Engineer: The target is an XRE family transcriptional regulator from Alphaproteobacteria, possibly just one domain of it.

Target sequence: MDEVEERRHVVLRNLAVHAGAARGRLRLSLDAAARLACLAPEVLAAIENGSDCASSLTVATHLALFLGLTELGLPRPRPAGME

Starting minibinder, 94 residues: SRTVRAMAEQLVAFAEDNNDIFEQMLDRGQREAALRILGFGLYKLIHEHGGRISRAEKAEFVRLAREAVDNSKRLSPRVKDLLREFLDRLERAN

Backbone model:
Amino acid sequence: MDEVEERRHVVLRNLAVHAGAARGRLRLSLDAAARLACLAPEVLAAIENGSDCASSLTVATHLALFLGLTELGLPRPRPAGME
Amino acid sequence: SRTVRAMAEQLVAFAEDNNDIFEQMLDRGQREAALRILGFGLYKLIHEHGGRISRAEKAEFVRLAREAVDNSKRLSPRVKDLLREFLDRLERAN
Repeated sequence: MDEVEERRHVVLRNLAVHAGAARGRLRLSLDAAARLACLAPEVLAAIENGSDCASSLTVATHLALFLGLTELGLPRPRPAGME
Repeated sequence: SRTVRAMAEQLVAFAEDNNDIFEQMLDRGQREAALRILGFGLYKLIHEHGGRISRAEKAEFVRLAREAVDNSKRLSPRVKDLLREFLDRLERAN
């Protein structure tokens, strides 16, 4: 039983449900969001449509932080430069 | 130090490379979201450079980043002001 792997699946599942809407609320195109999040547009698209199974927990957590999805049961971020 | 200087220049370069997007966010009233994205950018830089900076390194970072903002020829005035607010908030934290 791997707690990191289970957490990764939870975060990716929540991103698949919520990330597209969050990006839409930011009014960012897929390409613009990918630029800001430092992801390939294809990876971001796969995360949003639920087909990505390869992104690390670190990548998934950073994307959730970027999109402001802390209220959806994702890991609570620490603000950059605070810690 | 040279590592702290590099991080300061990289944060400003991140903003320079995305000045158009930050301008669009400011036009839409999304200032707090833009500040959070700058925070995310800094978080990634710190992670890439070992994951921690000391209080003294933070002070040096803020000073060097302000200098880079002031000297930038690629940032729009509004994105410069956004970065200055980000750096002011960073300095006040702790």

Where is the site?

Analyst: It is a mostly helical surface, with the target's hydrophobic L36 and F66 alongside its R27, R35 and H62. The binder meets it mainly through helices 1 and 2. All structures and outcomes here are computed, not measured.

Engineer: Call the best binder so far the template. Is I to V at position 21 an improvement or a regression?

Analyst: A large predicted regression. Valine still touches the target's A32 and L36 but no longer its R35, and binder F40 loses target A37. Isoleucine's extra carbon probably completes the fit.

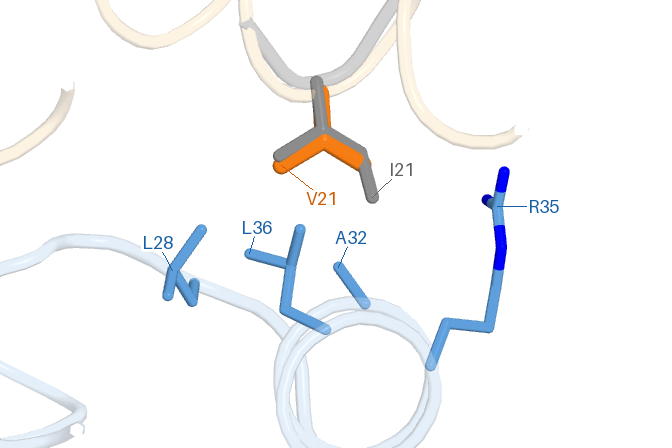
I to V at position 21 with target L28, A32, R35 and L36; the old side chain is gray, the new orange and the target's residues blue. Dashes in these pictures mark polar contacts in a single prediction; the text counts only contacts that most of the models share.

Engineer: What happens to affinity with Q to S at position 30 and L to V at position 42?

Analyst: Predicted affinity falls. Serine, perhaps too short, loses the loop's hydrogen bond to the backbone of target L26. Position 42 has no lasting target contact either way, but may contribute.

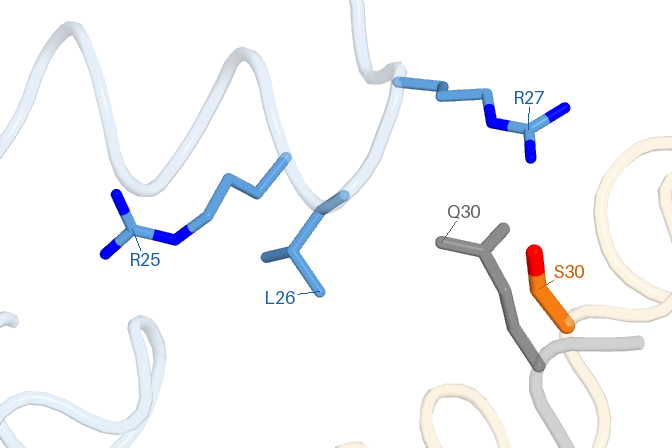
Q to S at position 30 with target R25, L26 and R27.

Engineer: Is binding lower or higher after K to H at position 44 and N to W at position 94?

Analyst: Lower, as modelled. Lysine in helix 2 lies against target C38 and H62, whereas histidine only grazes H62. The binder's last residue engages the target in neither form.

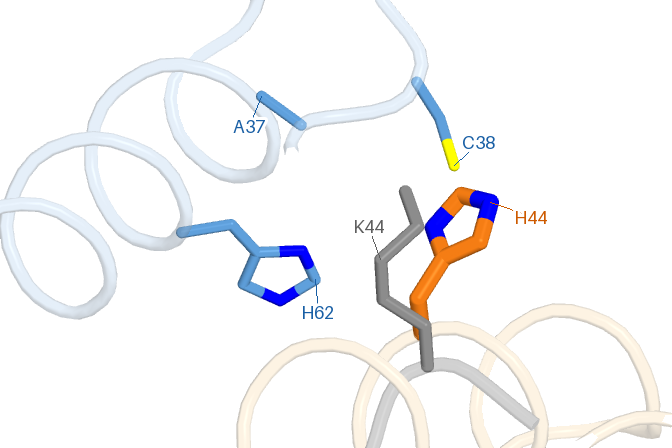
K to H at position 44 with target A37, C38 and H62.

Engineer: Before I order R to E at position 31 with Y to I at position 43, do they hurt binding?

Analyst: No, they are predicted to be essentially neutral, so the template stays. Position 43 trades contact with target H62 for a brush with L65, while position 31 remains unengaged.

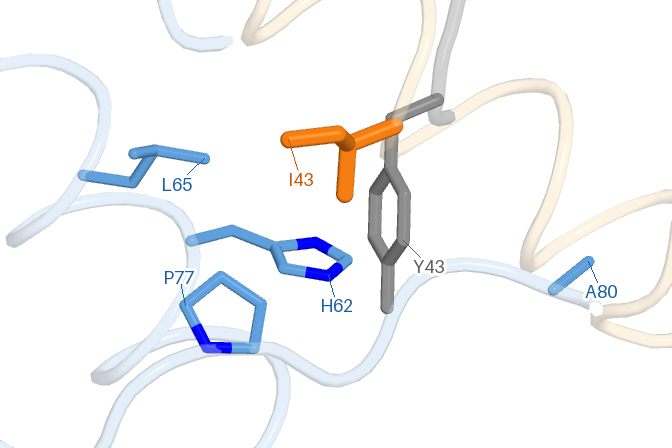
Y to I at position 43 with target H62 and L65.

Engineer: Is Q to R at both positions 24 and 30 an improvement or a regression?

Analyst: A large computed regression. The new arginines approach target R35 and R27 respectively, probably causing repulsion, and the hydrogen bond to target L26 disappears.

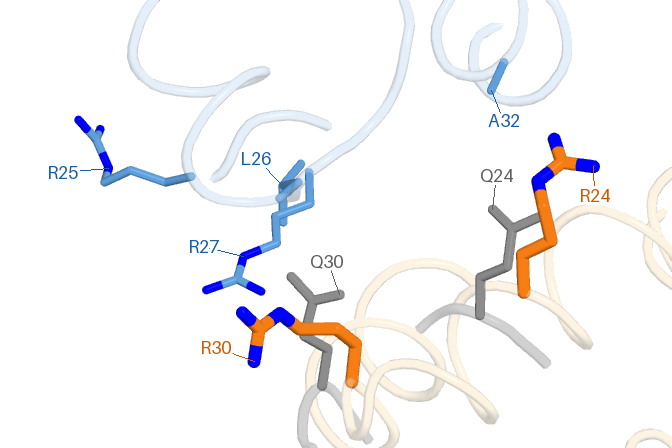
Q to R at positions 24 and 30 with target R25, L26, R27 and A32.

Engineer: What does F to K at position 22 do to affinity?

Analyst: Expected affinity drops. Phenylalanine in helix 1 rests against target L36; lysine hardly meets it, and the binder shifts. A charged side chain likely suits that leucine poorly.

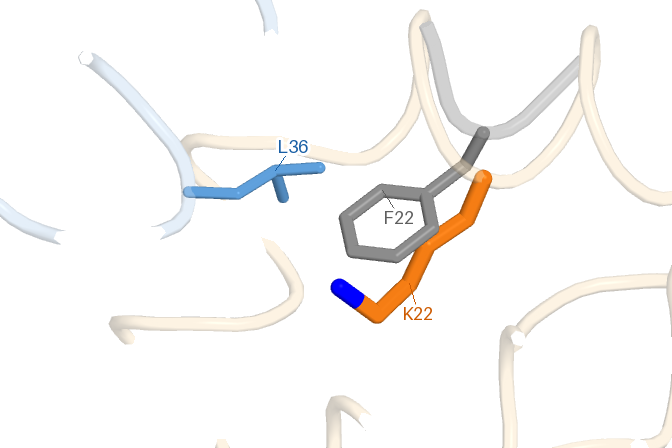
F to K at position 22 with target L36.

Engineer: Is binding lower or higher after K to E at position 73?

Analyst: Higher in the prediction, and this design becomes the template. Neither residue at this loop position holds the target, so direct contacts don't explain it. Elsewhere, binder Q30 gains target R27, and binder F40 gains target L65.

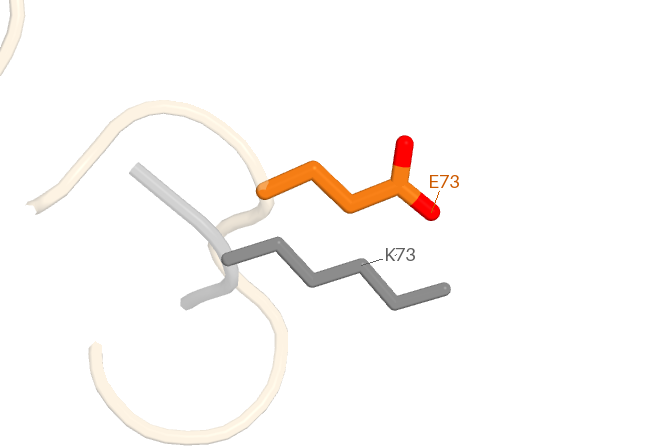
K to E at position 73, with no target residue close enough to draw.

Engineer: Would ordering N to Y at position 18 with I to V at position 21 cost me binding?

Analyst: Yes, predicted binding suffers greatly. Both original residues touch target L36, but this design cannot be placed reliably, leaving its contacts unknown. Valine already did badly alone, so tyrosine's share is unclear.

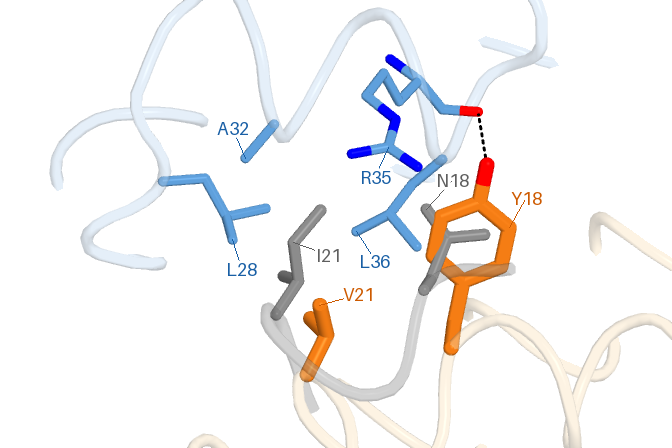
N to Y at position 18 and I to V at position 21 with target A32, R35 and L36.

Engineer: Do R to N at position 28 and Q to N at position 30 improve on the template or set it back?

Analyst: They set predicted binding back. Position 28 still touches target R27 but loses its hydrogen bonds there, while position 30 keeps its bond to target L26. New hydrogen bonds from binder N18 and Q24 apparently cannot compensate, and helix 2 sheds contacts with target H62 and L65.

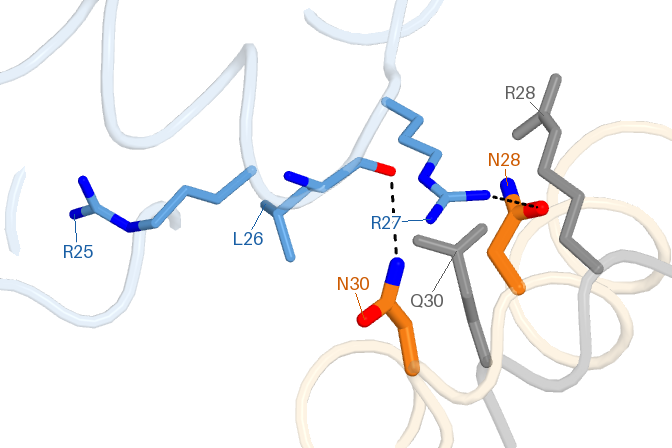
R to N at position 28 and Q to N at position 30 with target R25, L26 and R27.

Engineer: How does affinity respond to Q to D at position 30 and I to A at position 37?

Analyst: Modelled affinity falls sharply. Aspartate cannot donate glutamine's side-chain hydrogen bond and only skims target L26. Alanine still meets target L36 and F66, but the binder shifts. Either mutation could be responsible.

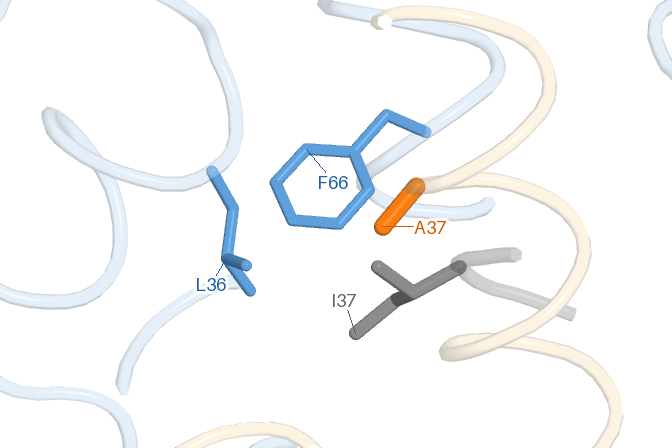
I to A at position 37 with target L36 and F66.

Engineer: Is binding lower or higher with D to W at position 20 and I to W at position 21?

Analyst: Far lower, by prediction. In the template, D20 forms a salt bridge with target R35, and I21 nestles against target A32, R35 and L36. No dependable arrangement emerges with the tryptophans, plausibly through lost charge and excess bulk.

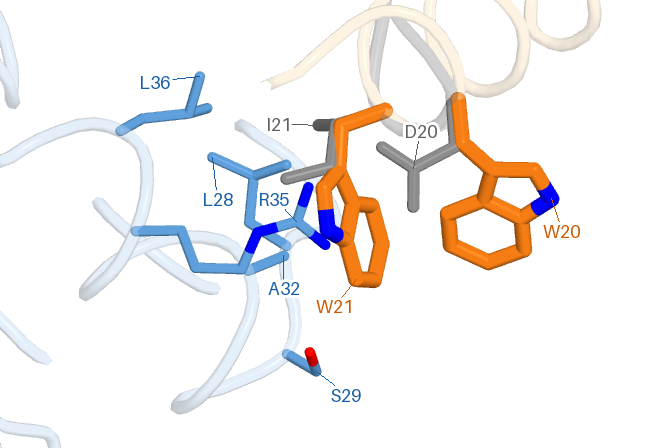
D to W at position 20 and I to W at position 21, overlaid on the template's pose, with target A32, R35 and L36.

Engineer: Before I order A to I at position 33 with I to D at position 37, is there a penalty?

Analyst: Yes, a severe predicted one. The template's A33 grazes target L26, and its I37 covers target L36 and F66. The new design's placement is uncertain; burying aspartate in that hydrophobic patch may be costly.

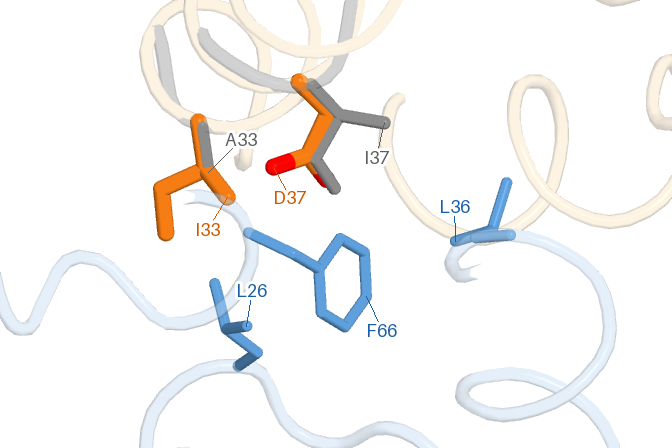
A to I at position 33 and I to D at position 37, overlaid on the template's pose, with target L26, L36 and F66.

Engineer: Is R to V at position 36 an improvement or a regression?

Analyst: A computed regression. Valine's side chain cannot replace arginine's hydrogen bond to the backbone of target F66. Binder F40 also loses target A37 and H62, suggesting that arginine steadies helix 2.

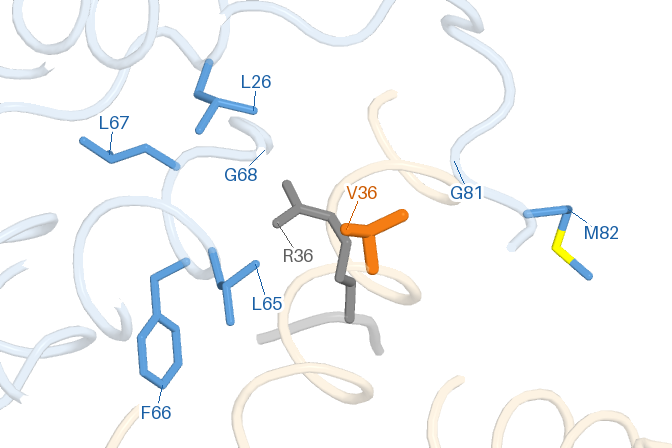
R to V at position 36 with target L65, F66, L67 and G68.

Engineer: What happens to affinity with T to E at position 3 and F to Y at position 14?

Analyst: Predicted affinity rises, and both mutations join the template. Tyrosine keeps the ring against target L36 and adds a hydrogen bond to its backbone. That may help, though the mutation at position 3, which has no stable target contact, could also matter.

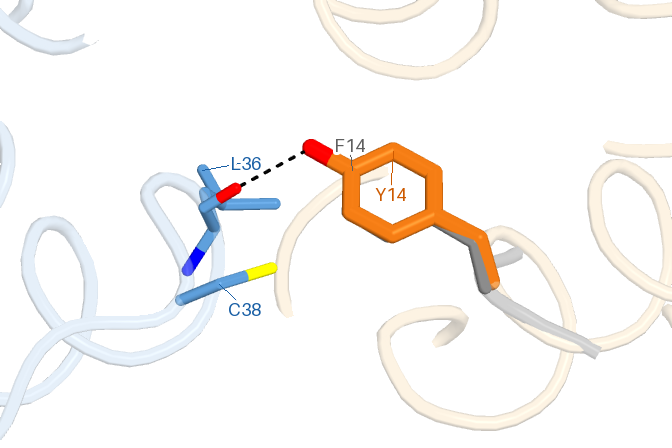
F to Y at position 14 with target L36 and C38.

Engineer: Is binding lower or higher after G to M at position 41 and Y to R at position 43?

Analyst: Higher, as modelled, and both carry forward. Methionine brushes target C38, while arginine keeps target L65 but gives up H62. Binder N18, R36 and K44 gain contacts as R28, Q30 and I37 lose some, so no single cause stands out.

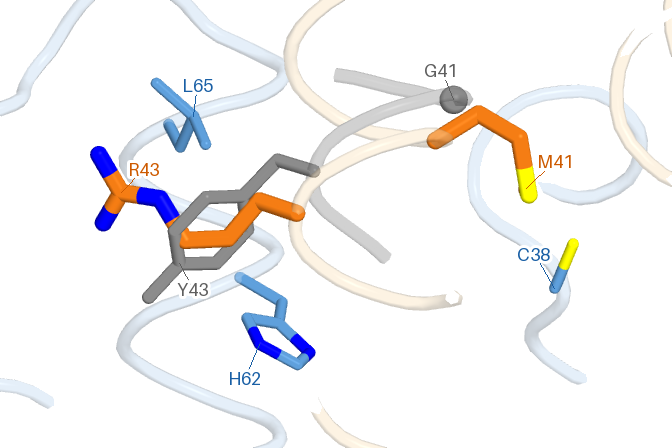
G to M at position 41 and Y to R at position 43 with target C38, H62 and L65.

Engineer: If I order F to Y at position 40 with P to D at position 77, does binding suffer?

Analyst: Yes, it is expected to. Tyrosine keeps target L65 and F66 but loses A37 and H62. The binder shifts, and although its Y14 and M41 gain contacts, its R36 loses both hydrogen bonds. The hydroxyl may fit poorly, or position 77, away from the interface in helix 4, may act indirectly.

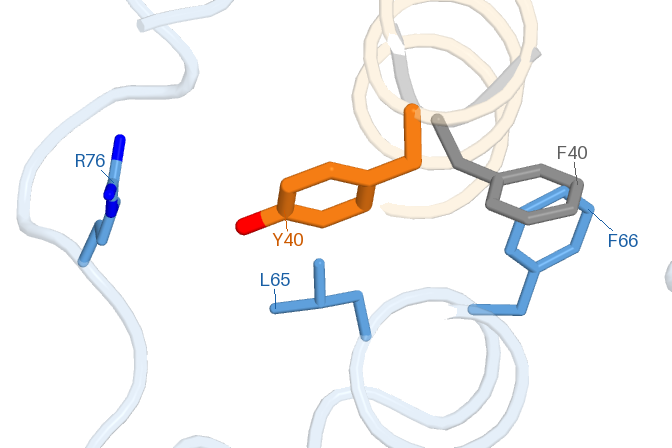
F to Y at position 40, with the template overlaid on the new pose, beside target L65, F66 and R76.

Engineer: Is N to D at position 18 with R to K at position 43 an improvement or a regression?

Analyst: A large predicted regression. The template's N18 hydrogen-bonds to target R35 and touches L36, while its R43 leans on target L65. These mutations look conservative, yet leave no trustworthy placement from which to explain the loss.

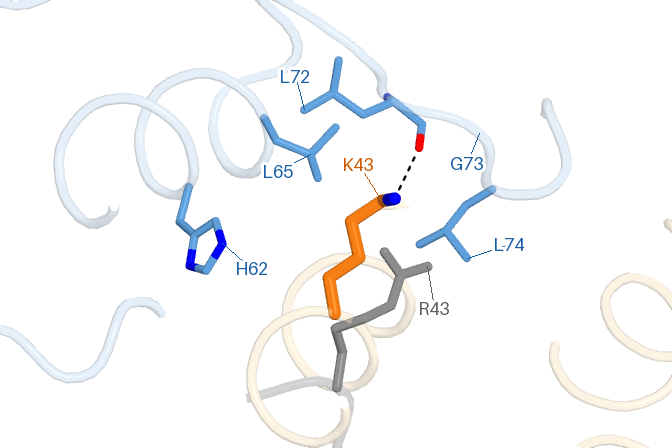
R to K at position 43 with target H62, L65 and L72.

Engineer: Which design is best overall?

Analyst: The one carrying E3, Y14, M41, R43 and E73. It is predicted to bind far better than the start, with a confidently modelled interface.

Final sequence: SREVRAMAEQLVAYAEDNNDIFEQMLDRGQREAALRILGFMLRKLIHEHGGRISRAEKAEFVRLAREAVDNSERLSPRVKDLLREFLDRLERAN

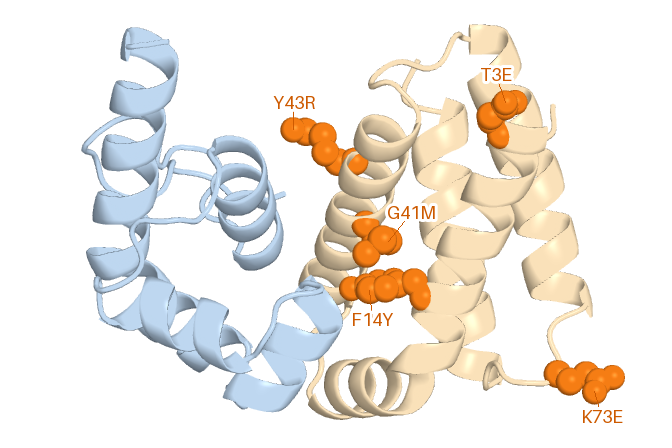
The final complex, with the target pale blue, the binder pale orange and side chains that differ from the start as orange spheres.

Engineer: What does this target want from a binder?

Analyst: The predictions favor a hydrophobic center: binder I21 and F22 against target L36, and binder I37 and F40 against target F66. Around it, they favor hydrogen-bond donors that reach the target's backbone, namely binder Y14, R28, Q30 and R36. Target R35 takes an amide and an acid, binder N18 and D20, while binder R43, K44 and H47 supply sizeable side chains along the target's H62 and L65 edge.

They disfavor designs that shrink or charge the hydrophobic center, crowd it with larger rings, shorten those donors, or add positive charge beside target R27 and R35.